# Reshaping a nanobody against a bacterial DUF2917 protein

Our target was a DUF2917 domain-containing protein from bacteria.

Target sequence: MSIDAHPGKAPLAPPAPRAWGSLVADRQTSQVLRLVLADRSVSFPIGELKRWEHIAGGQESLIIQTSREIVTVEGQHLTEVRQALDDVRLCELRSPATKATARTGPVVRRITIEPA

Starting nanobody, numbered sequentially along the chain: QVQLQESGGGLVQPGSSLRLSCAASGFTIGEYNMHWVRQAPGKGPEWVSIIEGRSGTINYATSVKGRFSISRDNPSKTLYLQMNSLRPEDSAVYYCARVPGTSPEIVIRLFNLNYRGQGTQVTVSS

The predicted pose of the binder on its target:
């Protein structure tokens, strides 16, 4: 694992953990997207993610098409999740969220998986 | 080719029952979230019910809960909506739809952009 240093920009404190998921470190790309559901975990190699569409509004949806399945993420404030996918940095997405949620940011209420 | 066709609508009196059918072709109906959506004249569409593909979980709009029952028969590729204790406000065109997800608000925004049938008219008239 290589470690990249960014002089002059180090944060004073580490960021709080995300209840909704995890990103890989800056300047790295994720190898797998792991969906952590109430009763199971499902992993997709990143190459299986073919297209995603964010539907904004009062309630939001992020529809992720994979080679064989459609993953639907339902919630609110999902822009950060979509951006993490765009950047190939999202490695884990959780539903339901863990207890210690951030005060702002994505709320993932449900993840469903259907055949494509 | 994915296709959906609704049938079973008609003109009935309040308190009557009807069973709507939705014939599906081109896919395995039990693997997908299937919905009923209705639209009365001059109103926006209203989500009615879902049966989820993988889990089989069933949910209803508050306005129909206890009166309507969704079901499916996977060998015949048919989705059903049993409607009991019909009221004038249930009058609408009823559509079956295959739409990803479970959120009523999202389904309503997407059902015309996804697979749905032509609809079947239900009229409950005093």
């Amino acid at each position: 694992m290589s470690i990249d240093a960014h002089p002059g920009k180090a944060p004073l404190a580490p960021p709080a953990p995300r209840a909704w998921g995890s990103l890989v470190a800056d300047r790295q790309t994720s190898q797998v997207l792991r969906l952590v559901l109430a009763d199971r975990s499902v992993s997709f190699p990143i190459g299986e993610l073919k297209r995603w569409e964010h539907i904004a509004g009062g309630q939001e949806s992020l529809i992720i098409q994979t080679s064989r399945e459609i993953v639907t993420v339902e919630g609110q404030h999902l822009t950060e999740v979509r951006q993490a996918l765009d950047d190939v940095r999202l490695c884990e997405l959780r539903s339901p969220a863990t207890k210690a949620t951030a005060r702002t940011g994505p709320v993932v209420r449900r993840i469903t998986i259907e055949p494509a | 080719q994915v296709q959906l066709q609704e049938s079973g609508g008609g003109l009935v009196q309040p308190g009557s029952s009807l069973r709507l059918s939705c014939a599906a072709s081109g896919f395995t109906i039990g693997e997908y979230n299937m919905h009923w959506v209705r639209q009365a004249p001059g109103k926006g569409p209203e989500w009615v019910s879902i049966i989820e593909g993988r889990s089989g979980t069933i949910n209803y709009a508050t306005s129909v809960k206890g009166r309507f029952s969704i079901s499916r028969d996977n060998p015949s590729k048919t989705l059903y909506l049993q409607m009991n204790s019909l009221r004038p406000e249930d009058s609408a065109v009823y559509y079956c739809a295959r739409v990803p997800g479970t959120s009523p608000e999202i389904v309503i925004r997407l059902f015309n952009l996804n697979y749905r049938g032509q609809g079947t008219q239900v009229t409950v008239s005093s």

Every structure and outcome here was computed from predicted models of the interface, and none was measured.

## 1. Y32V and T102V

The first candidate made two changes to the binder. Y32, in CDR1, lay against target P115 and hydrogen-bonded to the backbone of A116. T102, in CDR3, hydrogen-bonded to target E74 and R110 and also rested against that arginine.

Together, the changes were expected to make little difference, so the starting design remained the template, our best design so far. V32 now touched target E114. V102 lost the side-chain hydrogen bonds but kept its backbone bond to E74 and its packing with R110. Elsewhere, binder R98 gained a hydrogen bond to the target's P115 backbone, while binder E105 stopped packing against target Q59. Gains and losses may have cancelled.

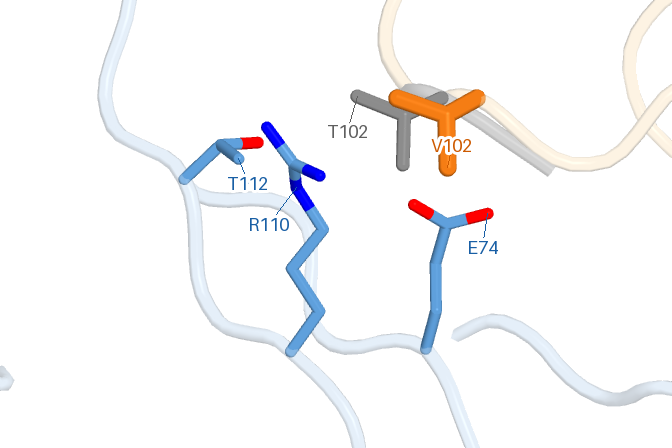
T102V is shown with the old side chain in gray, the new one in orange, and target E74, R110 and T112 in blue. In every panel, a dashed line is a polar contact in that particular model; only those that persist from model to model count as bonds in the text.

## 2. G101F

Next, a phenyl ring went onto G101, a CDR3 glycine that only grazed target T72, E74 and T112.

This was expected to hurt. The candidate could not be placed reliably on the target, so we had no new contacts to read. Perhaps the loop, as it then stood, could not accommodate the ring.

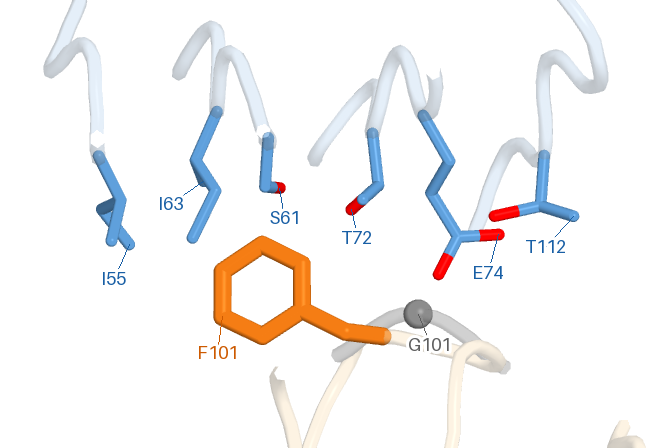
G101F is overlaid on the template's pose, near target I63, T72, E74 and T112.

## 3. E31D and R54K

Here both changes preserved charge. Binder E31, in CDR1, leaned on target P115, and binder R54, in CDR2, lay against target R40 despite their shared positive charge.

The pair was expected to hurt, and the binding geometry was uncertain. Aspartate has less reach than glutamate, and lysine lacks arginine's flat end group. Either could have mattered, but we could not separate them.

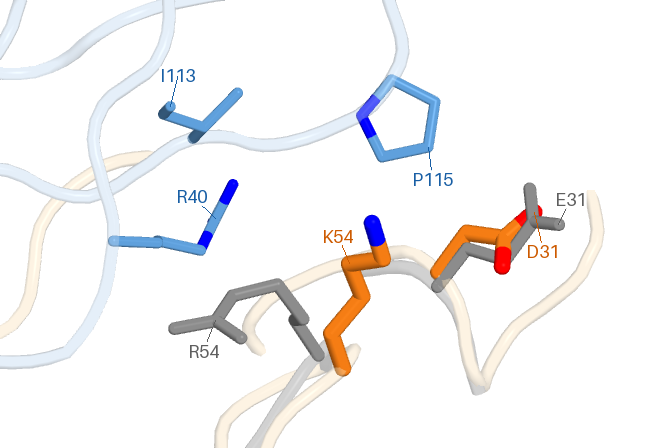
R54K and E31D are laid onto the template's pose beside target R40, I113 and P115.

## 4. E105D

What about shortening a single side chain? In the binder's CDR3, E105 packed against target Q59 and hydrogen-bonded to its backbone.

Removing that one methylene group was expected to hurt. No dependable pose emerged, but since the charge was unchanged, a reasonable guess was that glutamate's reach helped it meet this target loop.

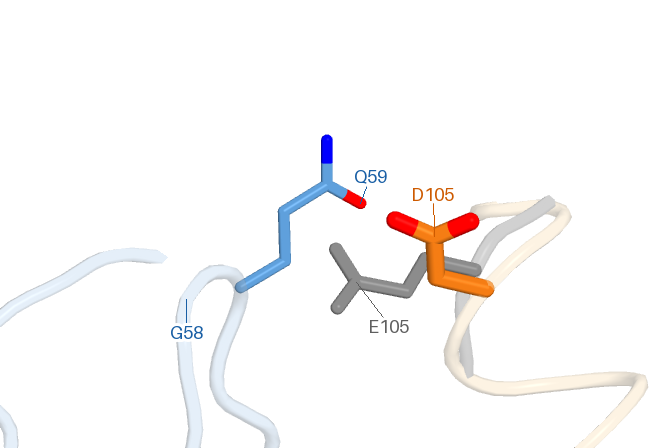
E105D appears next to target G58 and Q59.

## 5. G101Y

This candidate put tyrosine at binder position 101, where glycine made only glancing contact with target T72, E74 and T112.

The change was expected to hurt badly, and it left no trustworthy contacts. Both aromatic rings had now fared poorly on this template, which suggested trouble fitting their bulk. Tyrosine's hydroxyl may have added the cost of burying a polar group.

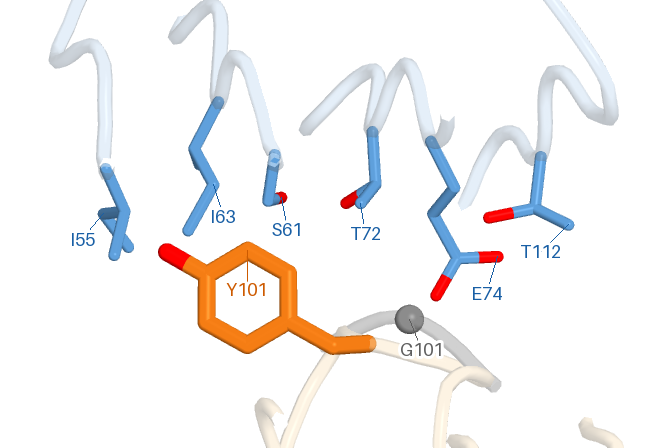
G101Y is superimposed on the template's pose among target S61, I63, T72 and E74.

## 6. E105Y and I106L

Two CDR3 neighbours changed together. Binder E105 had met target Q59, while binder I106 sat against target E60 and S61.

This combination was expected to hurt. With its placement unresolved, we could blame neither change alone. Losing glutamate would fit the E105D result, but leucine also branches farther from the backbone than isoleucine and might have packed differently.

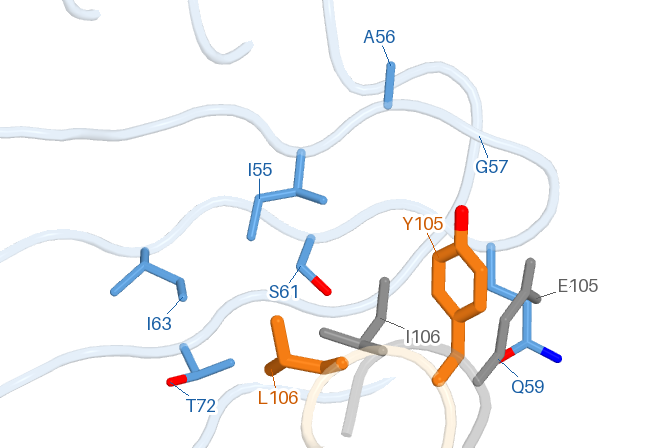
I106L and E105Y are drawn with target residues including I55, Q59 and S61.

## 7. Y32F and L110W

Now binder Y32, which touched target P115 and bonded to the A116 backbone, lost its hydroxyl. At the same time, CDR3 residue L110, which rested on target I55, became tryptophan.

Together they were expected to hurt severely, and the model offered no firm arrangement. A missing hydrogen bond, an oversized ring beside I55, or both could have been responsible.

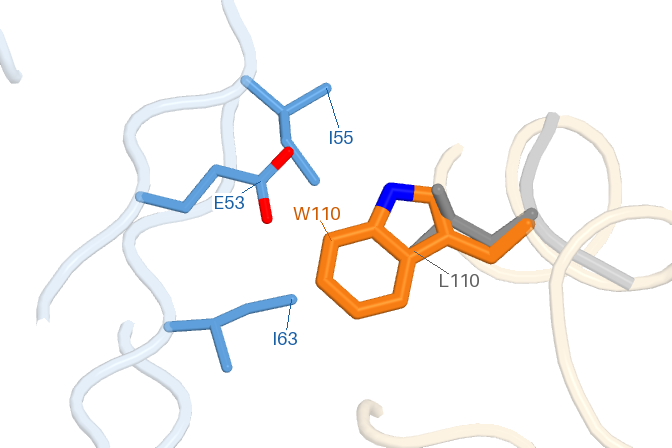
L110W is placed on the template's pose near target E53, I55 and I63.

## 8. S103K

S103, in the binder's CDR3, made a backbone hydrogen bond with target E74. Lysine brought a long, positively charged side chain to that spot.

The change was expected to hurt, and no reliable complex showed why. An acidic neighbour does not guarantee a salt bridge: the target's R109 was also nearby, so lysine may have met repulsion or simply lacked room.

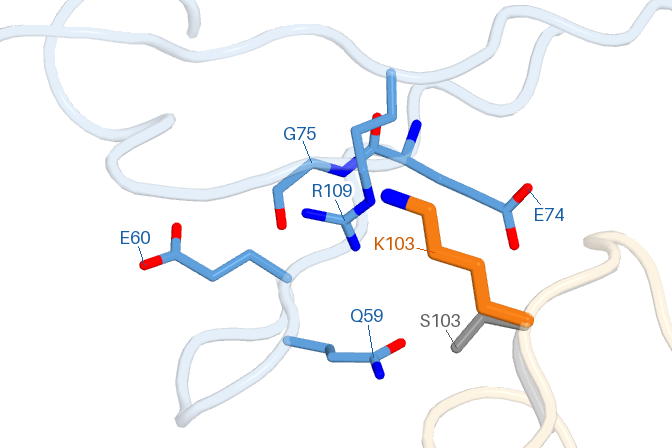
S103K is overlaid on the template's pose with target Q59, E60, E74 and R109.

## 9. Y32F

Here we saw Y32F by itself. The binder kept the ring that lay on target P115 and gave up the hydroxyl, with which tyrosine could bond to the A116 backbone.

On its own, this was expected to hurt, though less than when paired with L110W. The pose was uncertain, but the result suggested a useful role for the hydroxyl. It did not seem indispensable, since the first candidate had tolerated valine, possibly through compensating contacts.

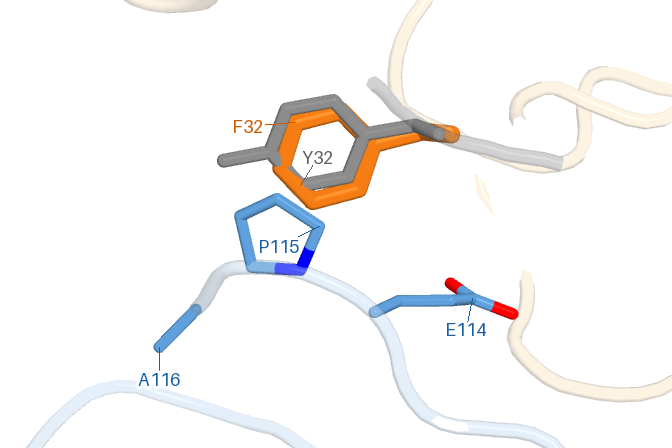
Y32F is shown beside target E114, P115 and A116.

## 10. R54I

Recall that binder R54 lay against target R40, placing like charges close together. Isoleucine replaced it with a neutral, branched side chain.

That was expected to hurt a great deal. We had no credible pose to inspect, but arginines can stack their flat guanidinium groups despite their charge. Isoleucine may have removed that kind of packing.

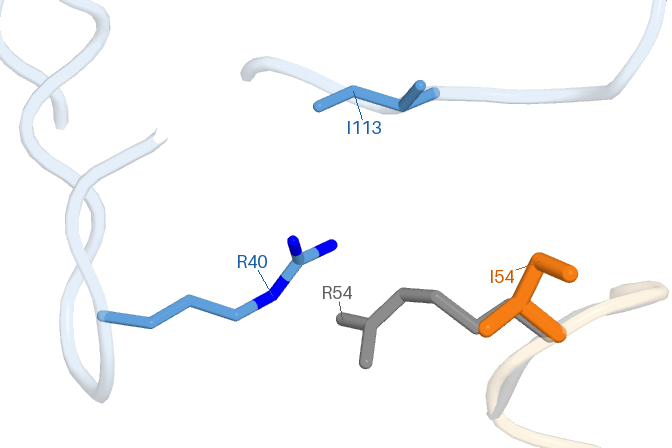
R54I is laid onto the template's pose near target R40 and I113.

## 11. R54E

The next candidate reversed the charge of binder R54, offering glutamate to its neighbour, target R40.

Charge reversal, too, was expected to hurt greatly. A salt bridge was possible on paper, but no settled structure supported one. The arginine's shape seemed to matter more than simple charge matching.

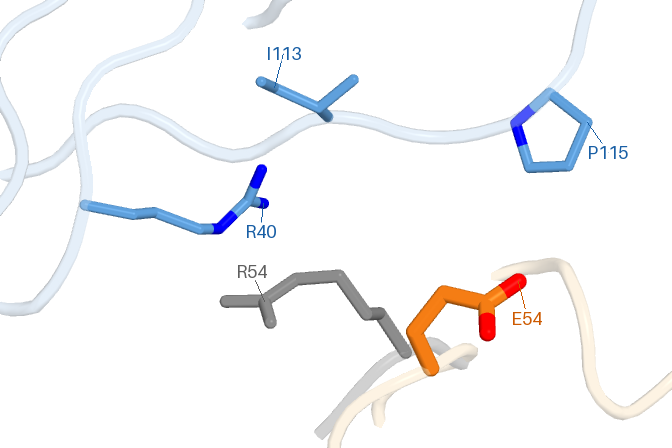
R54E is superimposed on the template's pose with target R40, I113 and P115.

## 12. R54S

Serine then put a small, polar side chain where binder R54 had reached target R40.

Once more, the change was expected to hurt heavily, with the docking left in doubt. Hydrophobic, acidic and small polar replacements had all fallen short, as had lysine in a paired change. The simplest inference was that this site favored arginine's combination of length and flatness.

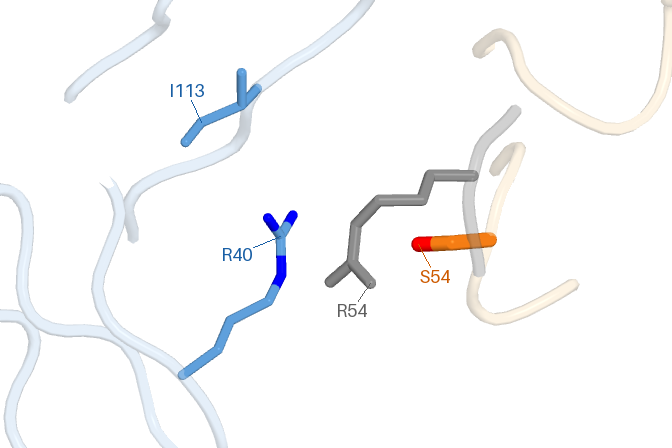
R54S appears alongside target R40 and I113.

## 13. I106P

Back in CDR3, binder I106 lay against target E60 and S61. It became proline, whose ring restricts the backbone.

This change was expected to help, and the candidate became the template. P106 nestled against target I55, Q59 and S61. Nearby, binder P100 picked up contact with target I70, and binder S103 gained packing with target Q59 and a side-chain hydrogen bond to E74. Because the gains spread along the loop, proline may have favored a shape that suited the target's strands.

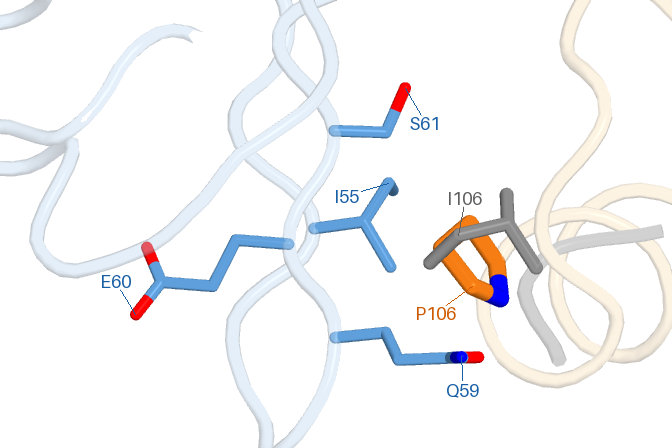
I106P is shown among target I55, Q59, E60 and S61.

## 14. G101F and S103T

With P106 in place, two more CDR3 residues changed. Binder G101 just brushed target T72 and E74, while binder S103 touched target Q59 and bonded to E74 through both backbone and side chain.

The pair was expected to help, and both changes entered the template. The binder shifted its pose, with F101 lying across target I63, T72 and E74. T103 kept the bonds to E74 and added one to target R109.

Elsewhere, binder Y32 gained packing with target E114, binder R54 settled against target R40, and binder N33 moved its side-chain hydrogen bond from target E114 to T112. Binder P100 lost target I70, and binder E105 lost its bond to the target's Q59 backbone.

Remember that G101F alone had been expected to hurt. P106, T103 or both may have let the ring fit, but no candidate isolated the contributions on this template.

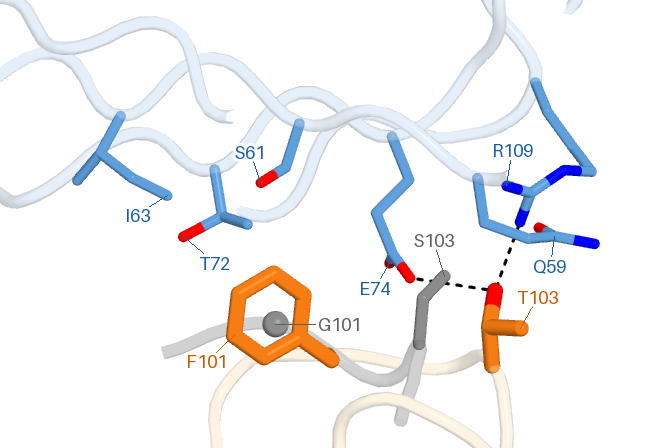
S103T and G101F are drawn with target I63, T72, E74 and R109.

## 15. Y32A

In this template, binder Y32 lay against target E114 and P115 and hydrogen-bonded to the P115 backbone. Alanine cut it back to a methyl group.

The truncation was expected to hurt substantially, and no convincing pose remained. Alanine probably gave up both the hydrogen bond and the packing, whereas valine and phenylalanine had at least retained some bulk.

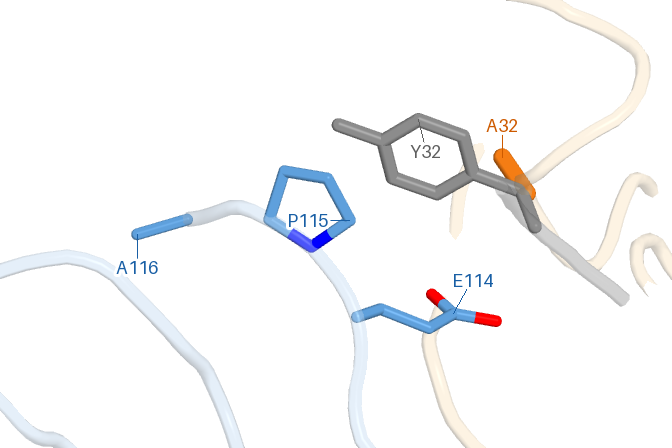
Y32A appears beside target E114, P115 and A116.

## 16. P100S

Binder P100, in CDR3, only skimmed target T72, E74, T112 and E114. Serine made this position more polar and flexible.

The change was expected to hurt sharply. Those faint contacts did not explain so large an effect, and the new geometry was unclear. Proline may have been holding the loop in shape for the residues that followed it.

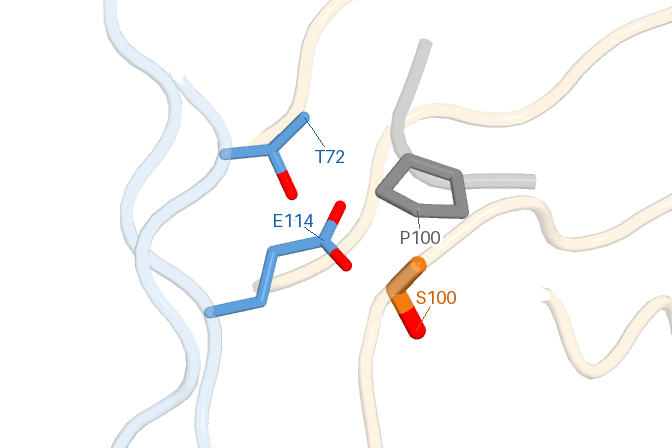
P100S is overlaid on the template's pose near target T72 and E114.

## 17. T57L

In CDR2, binder T57 made only marginal contact with target R110. Leucine put a larger, nonpolar side chain there.

This was expected to help, and T57L joined the template. L57 still scarcely reached R110, so the contacts did not account for the gain. A subtle effect on CDR2's shape was one possibility.

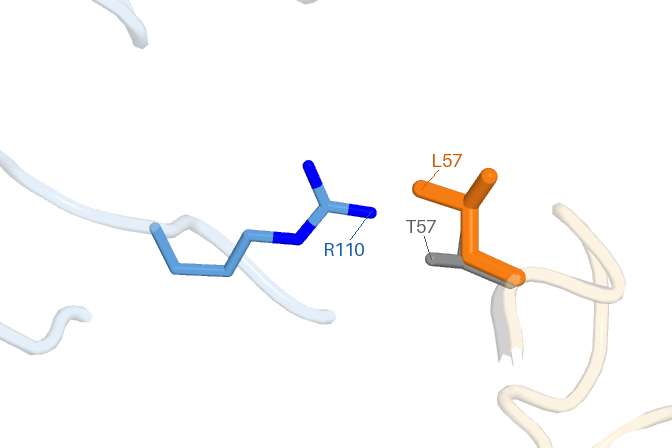
T57L is shown next to target R110.

## What the predictions favored

The best design overall carried T57L, G101F, S103T and I106P. It was predicted to be far better than the start, although its modelled interface was only moderately certain.

Final sequence: QVQLQESGGGLVQPGSSLRLSCAASGFTIGEYNMHWVRQAPGKGPEWVSIIEGRSGLINYATSVKGRFSISRDNPSKTLYLQMNSLRPEDSAVYYCARVPFTTPEPVIRLFNLNYRGQGTQVTVSS

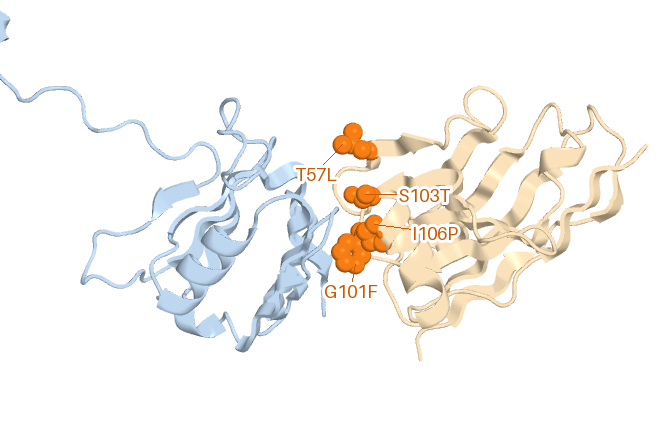
The whole final complex shows the target in pale blue, the binder in pale orange, and the side chains that differ from the start as orange spheres.

So what did this target want? In CDR3, the predictions favored F101 spread over the target's strand residues S61, I63, T72 and E74, followed by small hydroxyl-bearing residues, T102 and T103, hydrogen-bonding to E74. Prolines were favored at binder positions 100 and 106, probably for loop shape. The ring at 101 was favored only in the company of T103 and P106.

Toward the target's C-terminus, the favored design kept binder E31 against P115, tyrosine at 32 for packing and a backbone hydrogen bond, and polar N33 bonding to target T112 and E114. In CDR2, it kept acidic E52 in a salt bridge with target R110, although that residue, like N33, was never varied. Arginine was strongly preferred at binder position 54, and leucine was preferred to threonine at 57.

The predictions argued against replacing binder R54 merely because it faced another arginine, trimming Y32 to phenylalanine or alanine, or loosening P100 to serine. On the starting template, they also disfavored lysine at 103, aspartate at 105, and an aromatic ring at 101 without accompanying changes in the loop.